Target, the pectinesterase inhibitor domain-containing protein from Sesamum: MNAAVKQVQQFSATSVAKRLKDPPTDDCAKKALLLCEEAYKKAVEMLNKGVESVSAGDFVQAKKNSRTFINYIDACDDSFGEFRNFGDWARGVGGDCLGKIAKYV

Starting minibinder: SPERLRNLLRDLQGYFPEEESEEKVEAAVEELRARGDEESARELEEAYEAARAAREEYEKNPGDEEALFNYATKLAYLVLLYEFANH

Structure prediction before any mutation:
């Protein structure tokens, strides 16, 4: 999870933040980018909580964190399609990695 | 529930067999280091050793529910970090 957490944080800090500052960006794109920035921030929080929950053996909580993480990734994709490739990768983190561990609860 | 922990442990061992685990972890650590991610490489190595130690304690007394919980937890964490390295 540390490697995956770092990648989500890095994408938000580099790709999202840079895209937000690049002119010209229309007002609709700016609003969508701000939503994605907030969604990725919350997604990172859920991913960190999910990793912590697995390390503590709290698999019920890890399952909840996996689903909430995916919901935040989906919120960005629904608002701003330019990051869909990253979103597809990130849903794998929440589902194929974290969710795999939690499916037995 | 000890029953659910035993089911989780069985499934994790089937997915990540002990006889293959050292080779798989070494390969993933090597890739993380090749990417310059020394922190993640170290965490994965530590997770492997913790799971190995927990397995040894569990094998001494498989009826011990605390040893079962600890081993299942350490193995789950190891598999999670391994999956992240390869994702």
């Amino acid at each position: 999870m540390n490697a995956a957490v770092k990648q989500v944080q890095q994408f938000s800090a580099t790709s999202v933040a840079k895209r937000l500052k690049d002119p010209p960006t229309d007002d609709c794109a700016k609003k969508a980018l701000l939503l994605c920035e907030e969604a990725y921030k919350k997604a990172v929080e859920m991913l960190n909580k999910g990793v912590e929950s697995v390390s503590a053996g709290d698999f019920v909580q890890a399952k909840k964190n996996s689903r909430t993480f995916i919901n935040y990734i989906d919120a960005c994709d629904d608002s701003f399609g330019e990051f869909r490739n990253f979103g597809d990768w990130a849903r794998g983190v929440g589902g194929d990695c974290l969710g795999k561990i939690a499916k037995y609860v | 529930s000890p029953e659910r922990l035993r089911n989780l442990l069985r499934d994790l061992q089937g997915y990540f067999p002990e006889e293959e685990s050292e080779e798989k972890v070494e390969a993933a650590v090597e890739e993380l280091r090749a990417r310059g991610d020394e922190e993640s490489a170290r965490e994965l190595e530590e997770a492997y050793e913790a799971a190995r130690a927990a397995r040894e304690e569990y094998e001494k007394n498989p009826g011990d529910e605390e040893a079962l919980f600890n081993y299942a937890t350490k193995l789950a964490y190891l598999v999670l970090l391994y999956e992240f390295a390869n994702h």

Nothing here comes from a binding experiment; all structures and outcomes are predictions.

The first mutant combines L80G and E83D, and its predicted binding is greatly reduced from the starting design. Both sites are on binder helix 4, where Leu80 nestles among the target's Val51, Val54, Cys97, Leu98 and Ile101, and Glu83 touches target Cys97 and forms a salt bridge with Lys100. The mutant has no reliable binding pose. Glycine removes a hydrophobic side chain and tends to destabilize helices, so it is the likelier cause, though the shorter aspartate may contribute.

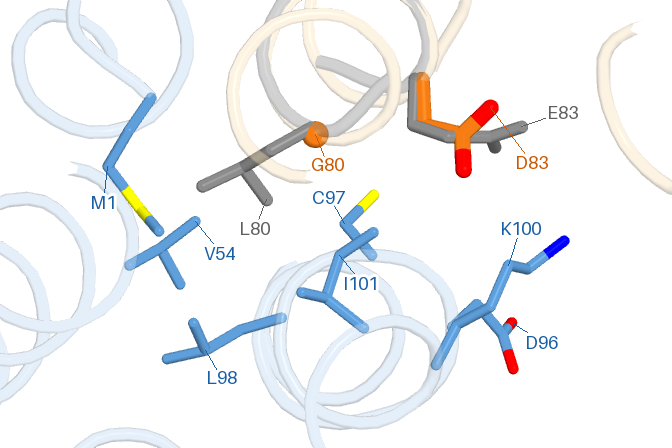
L80G and E83D overlaid on the earlier pose near target Val54, Cys97 and Lys100, with old side chains gray, new ones orange and target residues blue. The close-ups each come from a single predicted structure, whose polar contacts are dashed; the text follows the consensus of the predictions, so the two can differ.

With L8M and E43Q in place, the binder is predicted to outbind the starting design. On helix 1, Met8 lies against target Phe59 and Tyr104 as leucine did, and its flexibility may suit those rings. On helix 3, Gln43 grazes target Met1 as well as Asn2. Binder Arg4 gains contact with target Val105, while binder Glu83 loses its salt bridge. Neither mutation can be credited alone, and both carry forward into the best design so far.

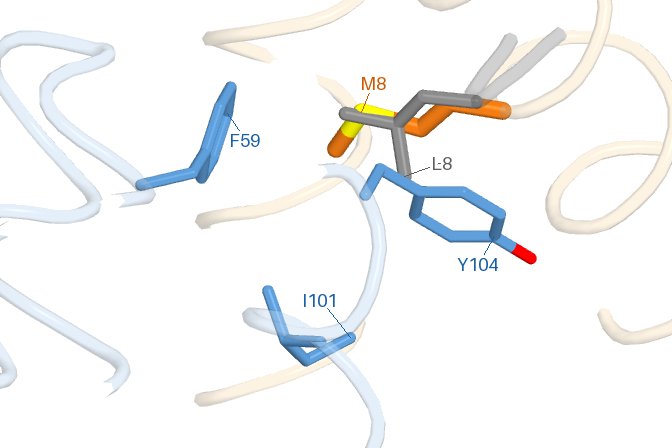
L8M beside target Phe59, Ile101 and Tyr104.

So, the D37N and Y77I mutant versus the best design so far: the mutant is predicted to bind far more weakly. The binder's loop residue Asp37 normally pairs with target Lys6, and Tyr77 on helix 4 rests on target Val54 and Ser55. No dependable complex emerges after the swap, which could reflect the lost charge, the lost ring or both.

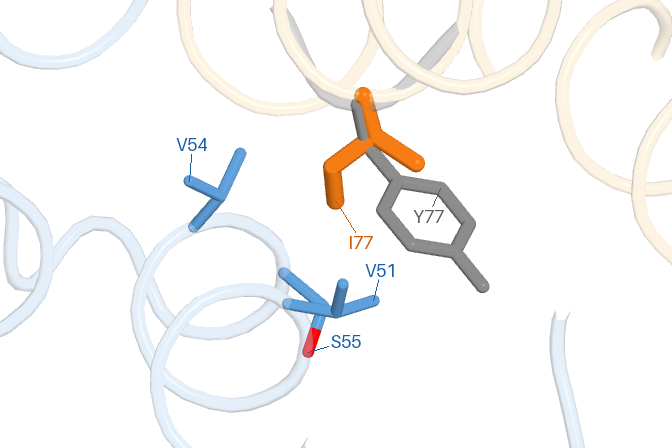
Y77I overlaid on the earlier pose, with target Val51, Val54 and Ser55.

On this prediction, R35L with S40E would make binding weaker. Ser40 on binder helix 3 hydrogen bonds to the backbone of target Ala3, whereas glutamate contacts target Met1 and Asn2 and pairs with Lys6. Binder Glu39 loses its own bridge to that lysine, so the acids may simply compete. Leu35 on helix 2 gives up arginine's faint touch on target Ala3, and binder Arg4 leaves target Val105.

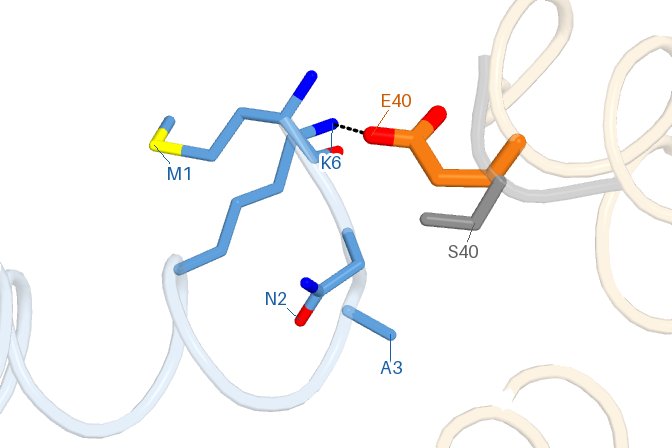
S40E among target Met1, Asn2, Ala3 and Lys6.

The L5K and L81Y mutant's computed binding falls far short of the best design so far. Lys5 on helix 1 stays peripheral, brushing target Gly57 as well as Phe59. On helix 4, Tyr81 presses against target Asn2 and Val51, where leucine only skimmed Asn2. However, binder Phe69 and Thr73 both lose target Gly57, so extra bulk at one end of the helix may lift the other.

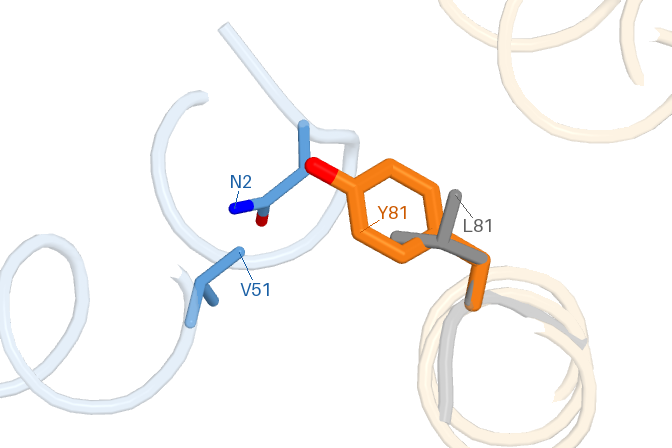
L81Y next to target Asn2 and Val51.

M8V and L80W, when placed in the best design so far, shift predicted binding sharply for the worse. The mutant cannot be placed on the target with confidence. Tryptophan may be too large for the hydrophobic pocket that holds binder Leu80, while valine may be too short to reach target Phe59 and Tyr104 as Met8 does.

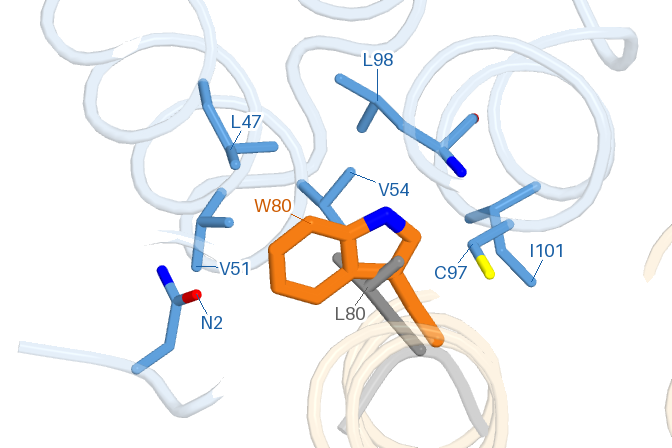
L80W overlaid on the earlier pose among target Val51, Val54, Cys97, Leu98 and Ile101.

Predicted binding after L12N and E83I: greatly reduced. Asn12 on helix 1 loses leucine's light contact with target Ile101, while Ile83 still meets target Cys97. Binder Asp11 gains a salt bridge to target Lys103 and binder Tyr77 reaches target Val51. Against that, binder Ala76 leaves target Phe59, and binder His87 loses its hydrogen bonds to the backbone of target Trp89 and Val93. Those losses plausibly outweigh the gains.

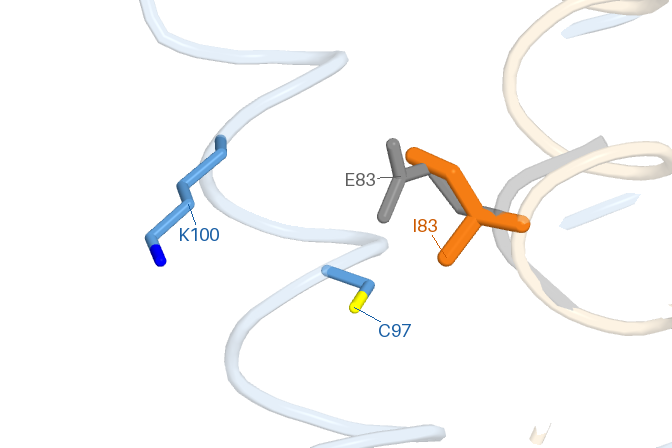
E83I beside target Cys97 and Lys100.

With Y15V and L80Q in place, the modelled binder appears to underperform the best design so far by a wide margin, and it finds no convincing pose. Tyr15 on helix 1 only grazes target Lys100 beforehand, so suspicion falls more on Gln80, which would put a polar amide among the greasy target side chains that surround leucine.

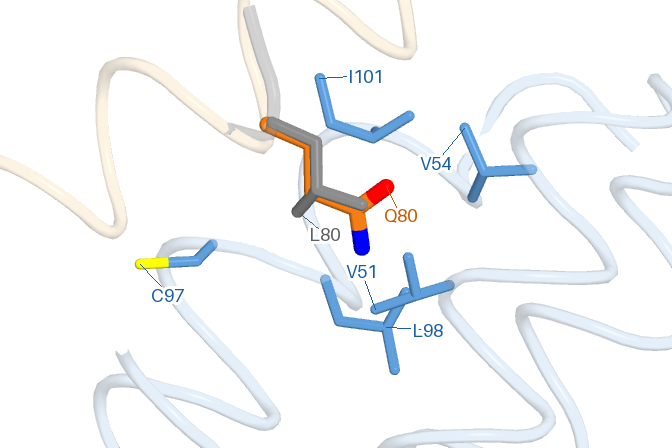
L80Q overlaid on the earlier pose among target Val51, Val54, Cys97, Leu98 and Ile101.

R4Y plus L32K versus the best design so far: the mutant is expected to bind much more weakly. Arg4 on helix 1 contacts target Val105 and Leu32 on helix 2 just reaches target Ala3, yet replacing them leaves the pose uncertain. These modest contacts don't explain so large a drop. Lysine might disturb the binder's own packing, but that is a guess.

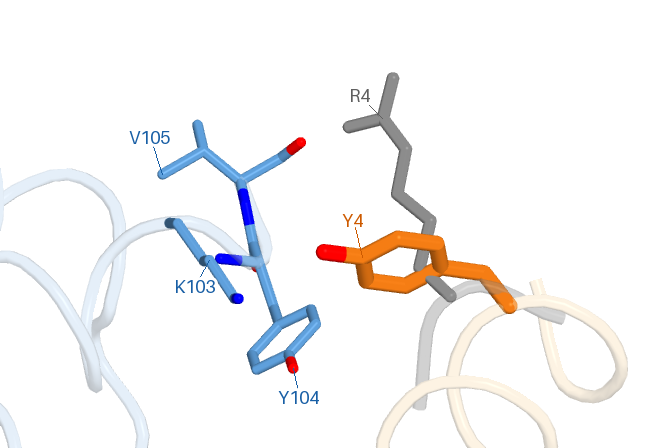
R4Y overlaid on the earlier pose near target Lys103, Tyr104 and Val105.

As modelled, L5Y with D11Y would make binding far weaker. On helix 1, Asp11 lies against target Tyr104 and Leu5 brushes target Phe59, but neither tyrosine keeps a steady contact. The binder shifts, separating its Arg4, Met8 and Tyr77 from target Val105, Tyr104 and Val54, respectively. Adding rings near an aromatic patch evidently doesn't guarantee stacking.

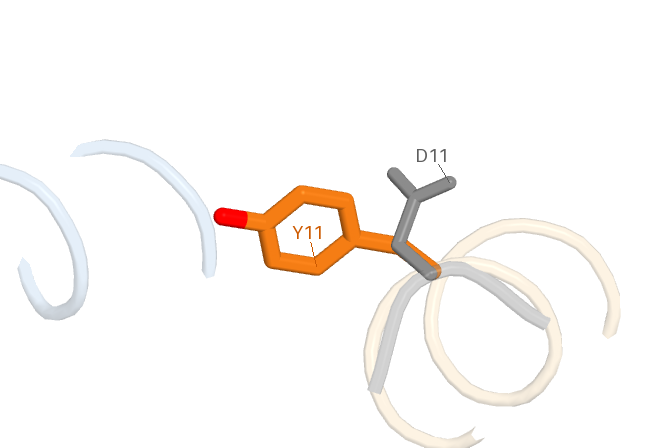
D11Y with the old binder overlaid on the new pose and no target residue close enough to draw.

The E39K and F84H mutant's predicted binding lags far behind the best design so far, with no trustworthy pose. Glu39 on helix 3 normally hydrogen bonds to the backbone of target Met1 and pairs with Lys6, which a lysine would probably repel. Phe84 on helix 4 covers target Asn2, Ala4, Val51, Val93 and Cys97, a mostly nonpolar patch that may suit histidine poorly. Either change could be responsible.

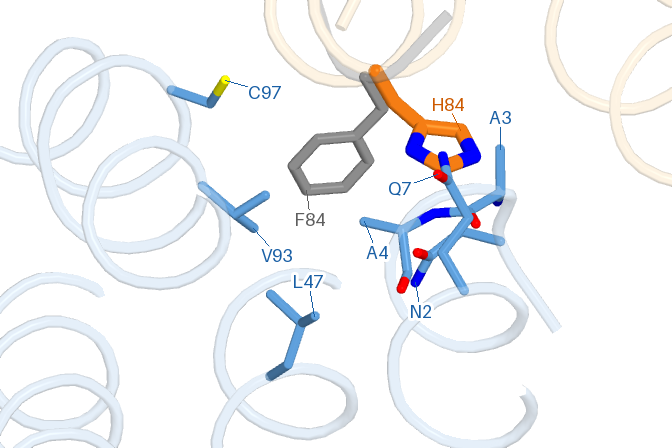
F84H overlaid on the earlier pose near target Asn2, Ala4, Val93 and Cys97.

D37E and Q43L, introduced together, move computed binding a long way in the unfavorable direction. Binder Gln43 only skims target Met1 and Asn2, and glutamate keeps the charge that binder Asp37 offers target Lys6, yet the complex is no longer well defined. The loop may need aspartate's particular geometry, although the contacts don't settle this.

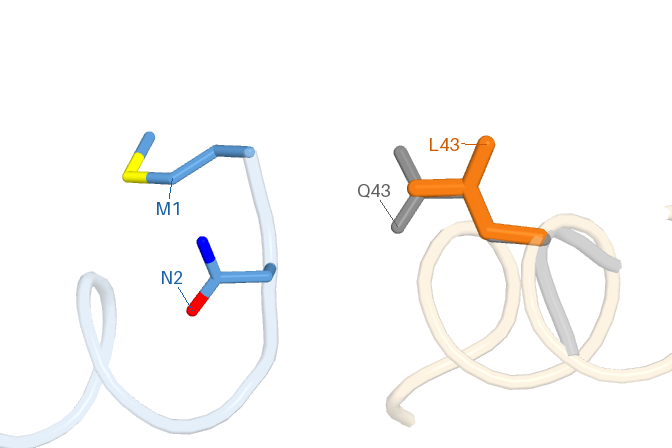
Q43L overlaid on the earlier pose beside target Met1 and Asn2.

Modelled binding after V79I and L81F: reduced. On helix 4, Ile79 keeps valine's contact with target Ile101, and Phe81 settles against target Asn2 and Val51. Meanwhile binder Arg4, Thr73 and Phe84 lose target Val105, Gly57 and Val93, respectively. As with tyrosine, a ring at position 81 seems to gain local contact at a cost elsewhere.

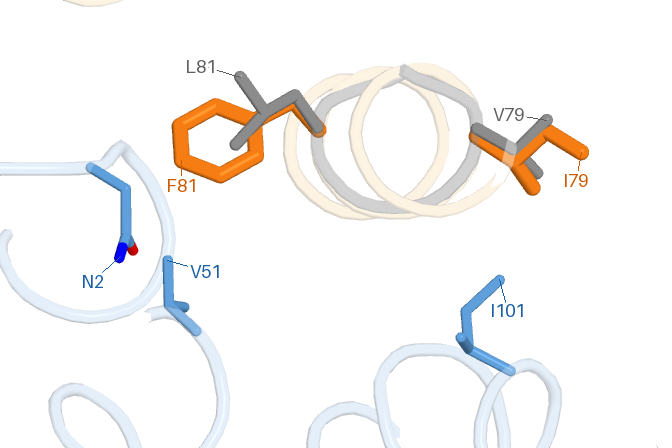
L81F and V79I with target Asn2, Val51 and Ile101.

With Q43R and L80N in place, the binder is predicted to fall well below the best design so far, and no clear binding mode remains. Asparagine is close to leucine in size but polar, which suggests that the pocket around binder position 80 needs hydrophobicity as well as fit. Arg43 also replaces a marginal contact with a positive charge near the target's N-terminus, and may share the blame.

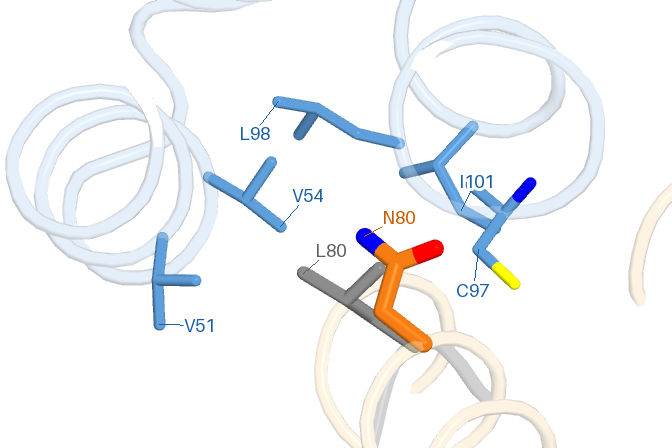
L80N overlaid on the earlier pose among target Val51, Val54, Cys97, Leu98 and Ile101.

So, D37Y with T73I versus the best design so far: predicted binding is far weaker, and the pose is unresolved. Tyrosine cannot reproduce binder Asp37's salt bridge to target Lys6. Thr73 on helix 4 sits against target Ser55 and Gly57, where the larger isoleucine might crowd the backbone, but the two effects can't be separated.

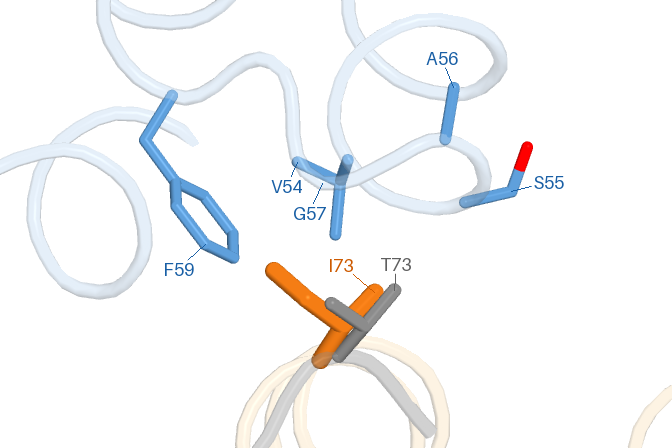
T73I overlaid on the earlier pose near target Ser55, Gly57 and Phe59.

On this prediction, T73V with F84M would make binding stronger. Valine keeps threonine's shape but swaps its hydroxyl for a methyl, and it contacts target Gly57 and Phe59 instead of Ser55 and Gly57. Met84 retains all of phenylalanine's partners and adds target Leu47, perhaps because a flexible chain reaches where a ring cannot. Binder Ser40 also sits more snugly on target Ala3, while binder Arg4 loses target Val105. Both mutations join the best design so far, their separate contributions unknown.

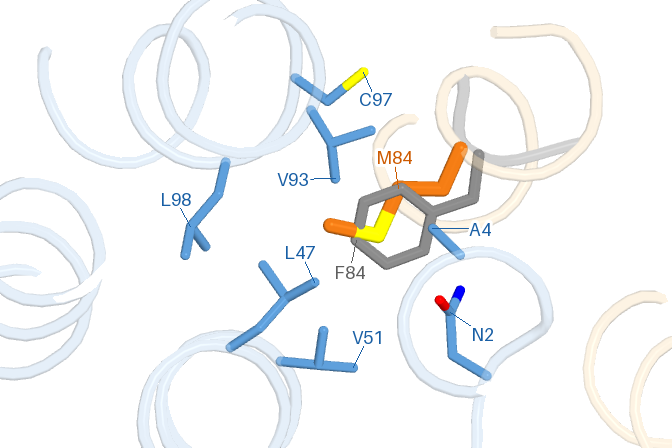
F84M among target Asn2, Ala4, Leu47, Val51, Val93 and Cys97.

The Y77A and L81Y mutant's predicted binding badly underperforms this updated design. Ala77 hardly reaches target Val54 and Ser55, which tyrosine covered, and binder Val73 loses target Phe59. Tyr81 adds target Val51 to leucine's contact with Asn2, and binder Glu39 and Gln43 gain contacts near the target's N-terminus, but these apparently fail to compensate.

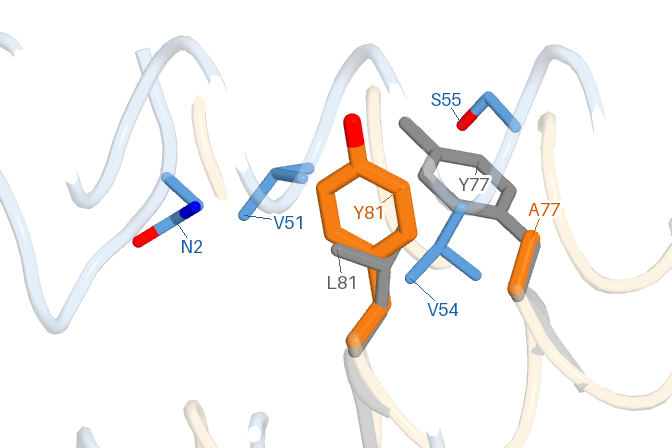
L81Y and Y77A with target Asn2, Val51, Val54 and Ser55.

The best design overall carries L8M, E43Q, T73V and F84M. It has a confidently modelled interface and is predicted to bind better than the starting design.

Final sequence: SPERLRNMLRDLQGYFPEEESEEKVEAAVEELRARGDEESARQLEEAYEAARAAREEYEKNPGDEEALFNYAVKLAYLVLLYEMANH

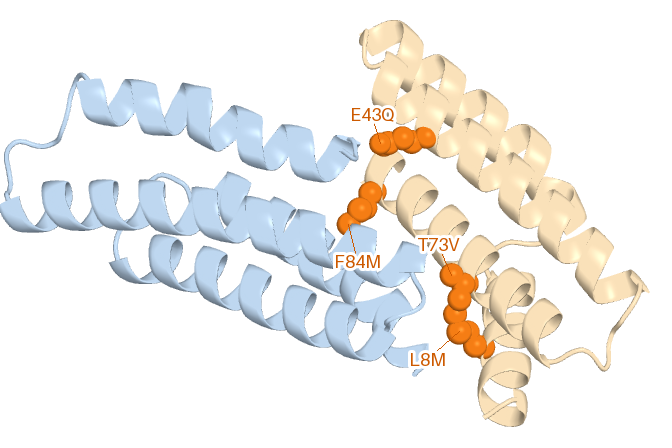
The final complex, with the target pale blue, the binder pale orange and side chains that differ from the start as orange spheres.

For this target, the predictions favor a closely fitted hydrophobic face on binder helix 4. At its center is Leu80, in the pocket formed by target Val51, Val54, Cys97, Leu98 and Ile101. The favored design surrounds it with a flexible, nonpolar Met84 reaching target Leu47, a compact Val73 and Ala76 by target Phe59, Val79 on target Ile101, and a broad Tyr77 over target Val54 and Ser55. From helix 1, Met8 meets the target's aromatic pair, Phe59 and Tyr104.

At the edges, the predictions favor keeping the polar anchors: acidic binder Asp37 and Glu39 for target Lys6, a small Ser40 for the backbone of target Ala3, and His87 for the backbone of target Trp89 and Val93.

They disfavor mutants with a tiny, polar or oversized residue at binder position 80, a replacement for Asp37, a smaller side chain at 77, or an aromatic ring at 81, as well as lysine at 39 paired with histidine at 84. Every mutation came with a partner, so these preferences are inferences, firmest at positions 80 and 37, where different pairings agree. The predicted gains come from conservative swaps that preserve the hydrophobic center and its polar anchors.